# A minibinder against an HTH cro/C1-type domain-containing protein

A tyrosine stands out from one helix of the target, an HTH cro/C1-type domain-containing protein, beside a patch of phenylalanines and isoleucines bordered by charged residues. A 90-residue minibinder lays its second helix across this patch and its first strand alongside. All structures and outcomes here are computed predictions, not laboratory measurements.

Target sequence: MHTKGEMITSISKEIEREFGKPGTPEREKFDEEAYAFYTGQLLSDARKEAKVTQAELAKRLHSTKSYISRVERGDIIPSAAKFYNMITALGMRIEIVRPLVRV

Starting binder: MRYVDRVSVELIEVYEDENGEIVRRFLVRIEFEDGGEPAEVEFDLEKVSLKEVRETLEDVLFVENGVAPDQEHNVERALKLLLYRIERNM

Predicted structure:
């Protein structure tokens, strides 16, 4: 019986095949686009939970509704500082936690 | 025809299968502009291929829910959200 080793899922291998290996330019572009969508989802979920409109959040941040909408759609990536300010303006806080599955 | 309002992805379960392999179950939720019932699809990440995920999402959107054909970008959005979690957080 062999010791269990790290296993790469079939979908992970397909990601590398289609979008490139980590560190390549094509993979960096894919990762950046995916990150933009992920951060947009986080902001949208937090805002809706807080029952705050895009316009109201923009007002709290001295920004525009258009900027908030673009972030939520994943069209732009806010800086870490701006993202933190958005979540704080919604009355929430960011916590760093361990993942559910041990690496 | 229907139009997608929002796509989201959420990890809903982590379990160990009979072979001792960790399996991550994701929910892809698709909300429509008409405010009707969302479409929800679950994937056991370690048990599906990228092709199967694409085909399932396309079937759910275009066949089962009558989404307008110019909405293919919402399949890509769901894929990118799912794949980001695979590579970064899980």

Each candidate carries mutations in the binder and is compared with the reference, the best design so far.

## Arg6 to Tyr

Of the starting design and the candidate with tyrosine in place of Arg6, the better predicted binder is the candidate. On the first strand, arginine pairs with target Asp45 but lies near the positive Lys48. Tyrosine hydrogen-bonds to Asp45 and rests against Ser44, probably relieving that repulsion. This becomes the reference.

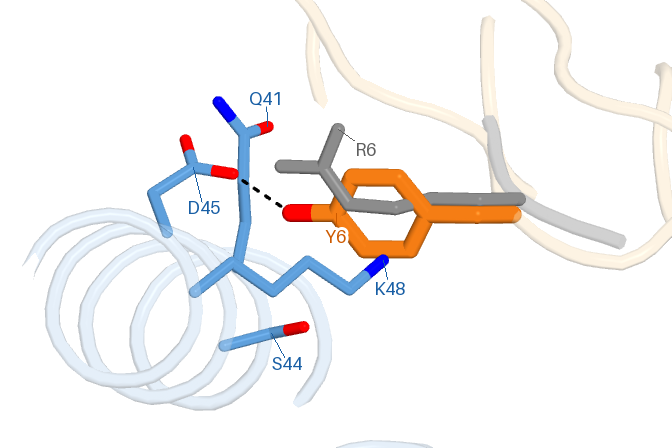
Tyrosine (orange) in place of Arg6 (gray), with target Ser44, Asp45 and Lys48 (blue). Only one of the repeated predictions is pictured each time, with dashes for its possible hydrogen bonds; the text goes by what most predictions agree on, which may be fewer bonds.

## Ser8 to Ile, Glu87 to Leu

With isoleucine in place of Ser8 and leucine in place of Glu87, predicted binding is far weaker. In the reference, Ser8 meets target Gln41 and Glu87 pairs with target Arg27. The candidate cannot be placed reliably, and neither mutation can be singled out.

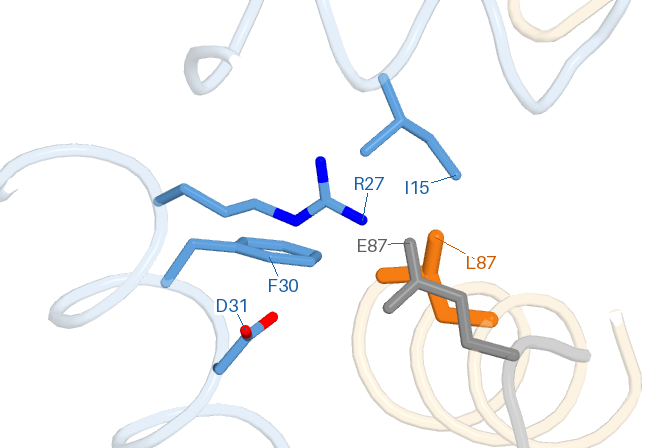
Leucine in place of Glu87, with target Ile15, Arg27 and Asp31.

## Leu83 to Val, Arg85 to Leu

Valine in place of Leu83 and leucine in place of Arg85 make a much stronger predicted binder. On the second helix, valine retains target Ile15 and Phe30, while Leu85, like arginine, lies against target Tyr38. Binder Tyr6 trades its Asp45 hydrogen bond for bonds to the target backbone at Gly40 and Glu72. Less bulk at 83 or less charge at 85 may seat the binder better. Both are carried forward.

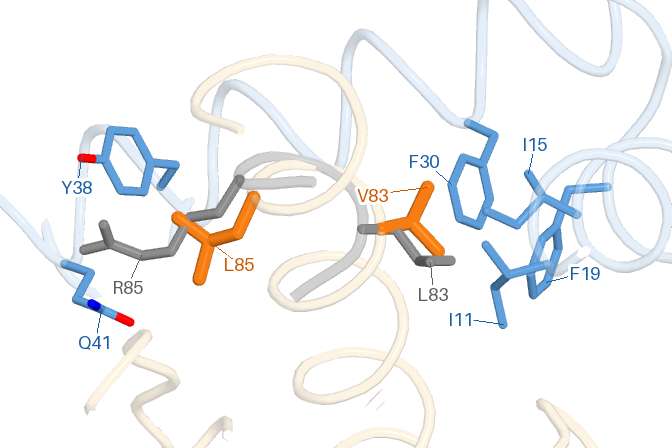
Valine in place of Leu83 and leucine in place of Arg85, with target Ile15, Phe30 and Tyr38.

## Glu31 to Asn

With asparagine in place of Glu31, estimated affinity is lower than the reference's. The second-strand glutamate forms a salt bridge with target Lys48, whereas the neutral amide finds no lasting partner, suggesting that negative charge helps here.

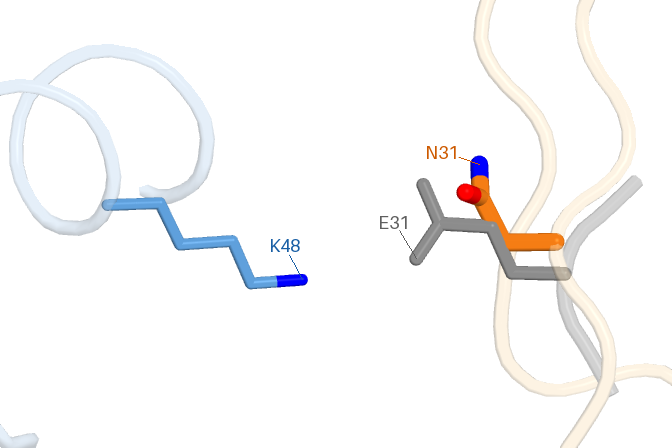
Asparagine in place of Glu31, with target Lys48.

## Val7 to Leu, Glu46 to Lys, Glu76 to Pro, Glu87 to Arg

This candidate has leucine in place of Val7, lysine in place of Glu46, proline in place of Glu76 and arginine in place of Glu87. The reference is by far the better predicted binder. Position 87 switches its salt bridge from target Arg27 to Asp31, now facing Arg27 with like charge, and the binder shifts. Proline may also strain the second helix, but the causes cannot be separated.

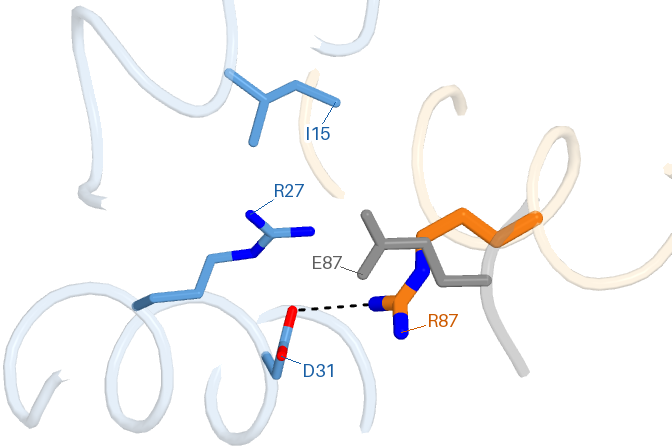
Arginine in place of Glu87, with target Arg27 and Asp31.

## Val9 to His, Leu81 to Trp

With histidine in place of Val9 and tryptophan in place of Leu81, the design is expected to bind far more weakly. Val9 makes a backbone hydrogen bond to target Gln41, and Leu81 nestles against target Phe37 and Tyr38. Tryptophan may be too large, but no dependable arrangement emerges to show it.

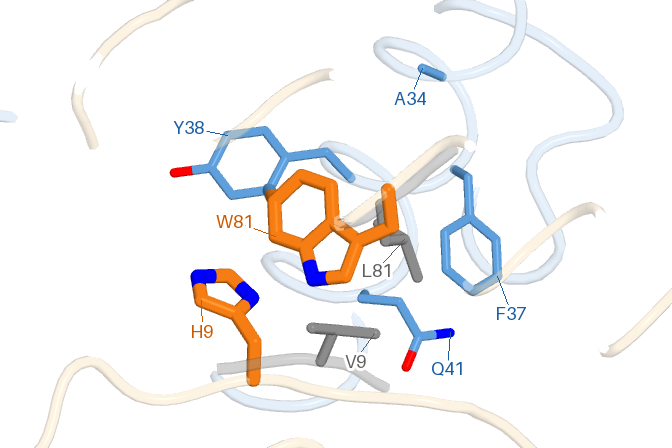
Tryptophan in place of Leu81 and histidine in place of Val9, with target Phe37, Tyr38 and Gln41.

## Tyr84 to Arg

Arginine in place of Tyr84 gives a much weaker predicted binder. The binder's ring covers target Ala34, Tyr35 and Tyr38; with arginine, the binder's position becomes uncertain. A flexible, charged chain probably suits this largely nonpolar surface poorly.

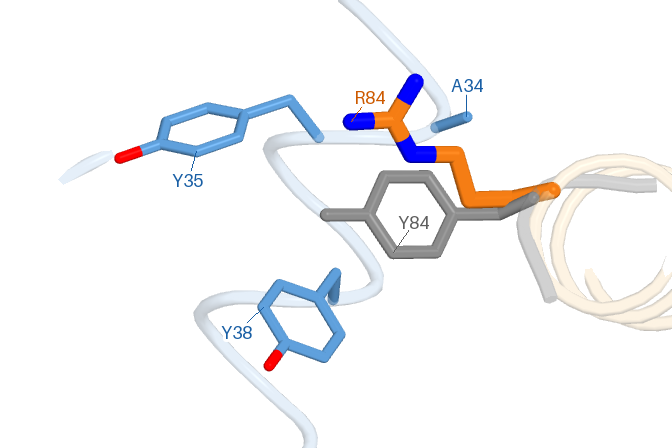
Arginine in place of Tyr84, with target Ala34, Tyr35 and Tyr38.

## Lys80 to Trp

With tryptophan in place of Lys80, computed affinity falls far below the reference's. Lysine runs along target Phe30, Ala34 and Phe37 and pairs with Glu33. Tryptophan reaches target Phe19 but loses Ala34 and the salt bridge, while binder Tyr6 loses two bonds to the target backbone. Its bulk may disturb the fit.

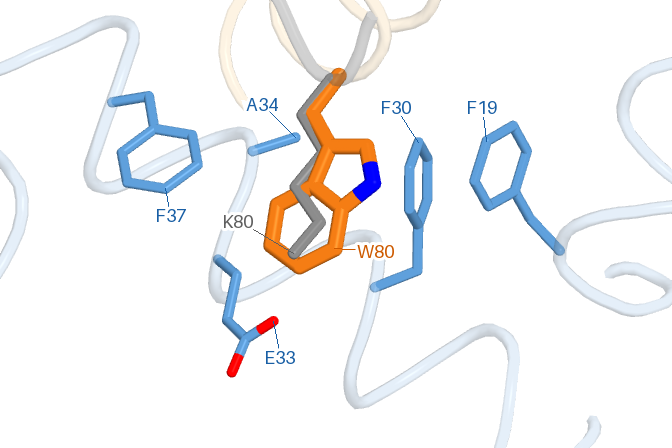
Tryptophan in place of Lys80, with target Phe19, Phe30, Glu33 and Phe37.

## Tyr6 to Asn, Lys80 to Ala

Between the reference and a candidate with asparagine in place of Tyr6 and alanine in place of Lys80, the prediction favors neither. Asparagine gives up tyrosine's hydrogen bonds. Alanine loses the salt bridge but still touches target Phe30, Ala34 and Phe37. New contacts, from binder Arg77 to target Glu72 and binder Val83 to target Phe19, may compensate. The reference stays.

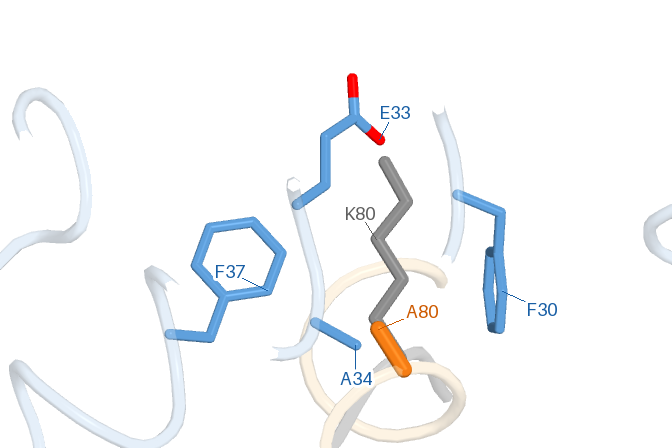
Alanine in place of Lys80, with target Phe30, Glu33, Ala34 and Phe37.

## Glu46 to Gln

With glutamine in place of Glu46, modelled binding weakens. This loop residue goes from grazing target Met7 to resting against it, so the contacts do not explain the loss.

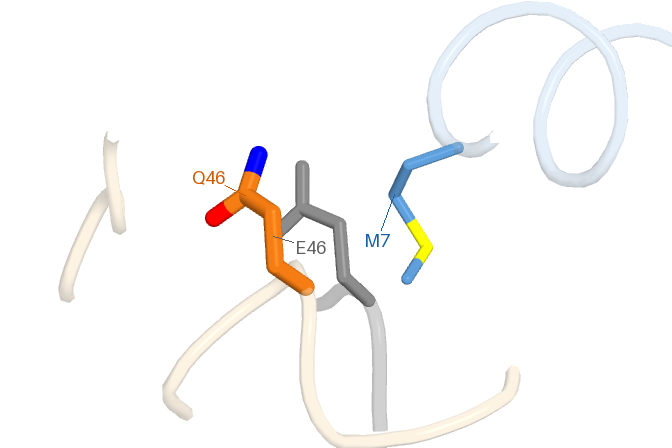
Glutamine in place of Glu46, with target Met7.

## Tyr6 to Phe, Lys47 to Tyr

Phenylalanine in place of Tyr6 and tyrosine in place of Lys47 give a binder predicted to be about equally effective. Lacking the hydroxyl, phenylalanine loses the bonds to the target backbone but lies against Gln41 and Ser44. Loop position 47, previously without a steady partner, only brushes target Met7. Neither mutation is kept.

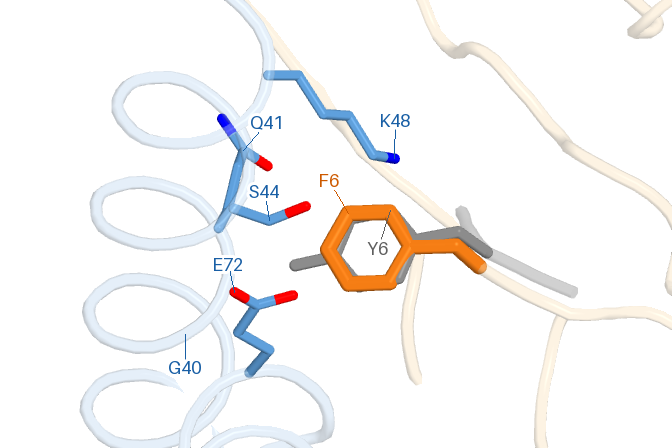
Phenylalanine in place of Tyr6, with target Gly40, Gln41, Ser44 and Glu72.

## Glu10 to Tyr, Lys47 to Asn

With tyrosine in place of Glu10 and asparagine in place of Lys47, estimated affinity exceeds the reference's. Where glutamate has no lasting contact, the first-strand tyrosine leans on target Asp45 and hydrogen-bonds to it. Position 47 stays unengaged, so the new contact is a plausible but untested explanation. Both mutations enter the reference.

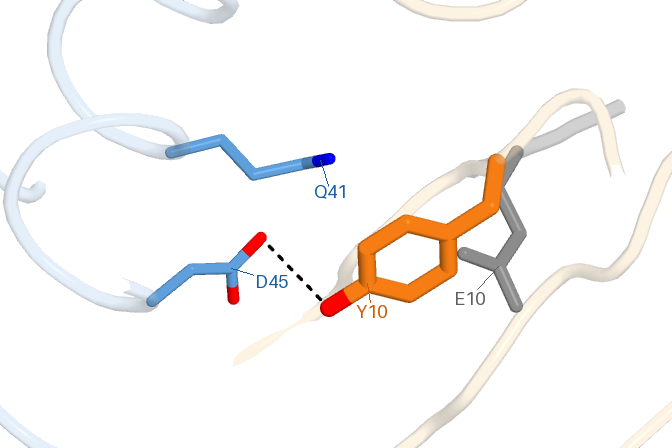
Tyrosine in place of Glu10, with target Gln41 and Asp45.

## Leu50 to Phe, Leu81 to Ile

Of the reference and the candidate with phenylalanine in place of Leu50 and isoleucine in place of Leu81, neither is clearly the better predicted binder. On the first helix, Phe50 keeps target Glu14 and Ile15 and adds Phe19, while Ile81 retains target Phe37 and Tyr38. The extra contact brings no evident net gain, and the reference stands.

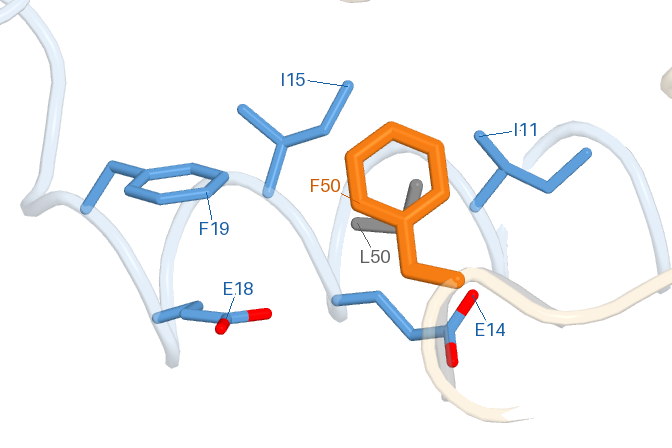
Phenylalanine in place of Leu50, with target Glu14, Ile15 and Phe19.

## Glu31 to Trp, Val83 to Met

With tryptophan in place of Glu31 and methionine in place of Val83, predicted binding is much weaker. The salt bridge to target Lys48 disappears, and methionine misses target Phe19, which valine touches in this reference. Binder Tyr6 also loses its hold on target Gly40 and Glu72. Lost charge and added length may both contribute.

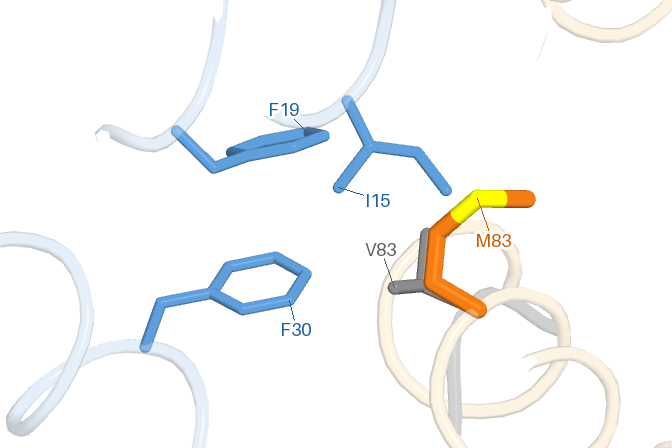
Methionine in place of Val83, with target Ile15, Phe19 and Phe30.

## Glu21, Ile86 and Glu87 to Leu, Leu45 to Ala

Leucines in place of Glu21, Ile86 and Glu87, with alanine in place of Leu45, make a stronger predicted binder. Leu21 and Leu86 firm up glancing contacts with target Lys4 and Ile11, respectively, while position 45 remains marginal. Leu87 gives up the salt bridge to target Arg27, escapes the like charge of Asp31 and meets Ile15. Broader nonpolar packing may explain the gain, and Leu87 is evidently tolerated in this company. All four are kept.

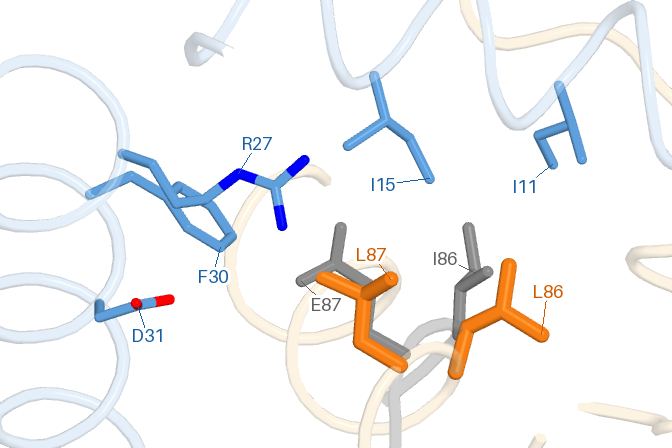
Leucines in place of Glu87 and Ile86, with target Ile11, Ile15, Arg27 and Asp31.

## Glu31 to Asp, Glu46 to Met

With aspartate in place of Glu31 and methionine in place of Glu46, estimated affinity stays close to the reference's. The shorter acid scarcely reaches target Lys48, though its charge may still attract it. Position 46 exchanges a faint contact with target Met7 for one with Ile8. Neither is adopted.

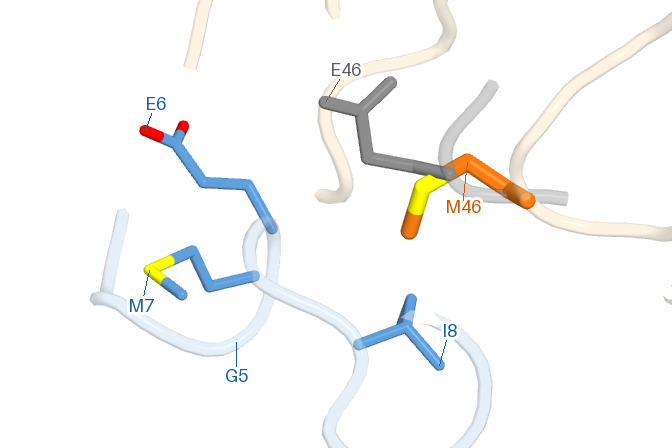
Methionine in place of Glu46, with target Met7 and Ile8.

## Leu21 to Lys, Val83 to Leu

Against a candidate with lysine in place of Leu21 and leucine in place of Val83, the reference is the better predicted binder. Lys21 loses target Lys4, perhaps through repulsion. Leu83 touches target Ile11 instead of Phe19, and binder Leu50 loses target Ile15, possibly through crowding.

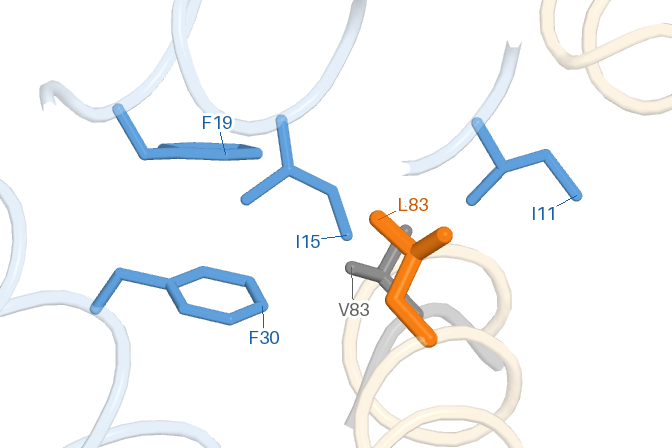
Leucine in place of Val83, with target Ile11, Ile15, Phe19 and Phe30.

## What the target wants

The best design is the candidate combining Tyr6, Tyr10, Leu21, Ala45, Asn47, Val83, Leu85, Leu86 and Leu87. It is predicted to bind far better than the start, through a confidently modelled interface.

Final binder: MRYVDYVSVYLIEVYEDENGLIVRRFLVRIEFEDGGEPAEVEFDAENVSLKEVRETLEDVLFVENGVAPDQEHNVERALKLLVYLLLRNM

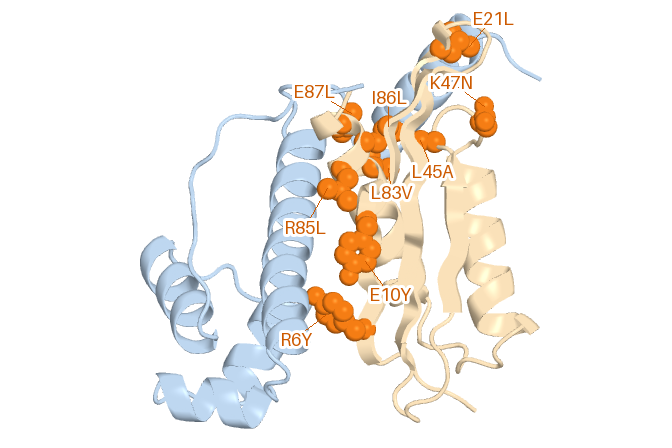
The final complex, with the target pale blue, the binder pale orange and side chains that differ from the start as orange spheres.

The predictions favor a largely nonpolar face on the binder's second helix. Aromatic Tyr84, flanked by Leu81 and Leu85, surrounds target Tyr38. Compact Val83 and leucines at 86 and 87 cover target Ile11, Ile15, Phe19 and Phe30, although these three preferences rest on combined mutations.

Along the strands, the predictions favor an uncharged residue at 6, tyrosine at 10 (tested alongside Asn47) beside target Asp45, and an acid at 31 near target Lys48. They disfavor arginine at 6 or 84, tryptophan at 80, glutamine at 46 and, less certainly, longer side chains at 83.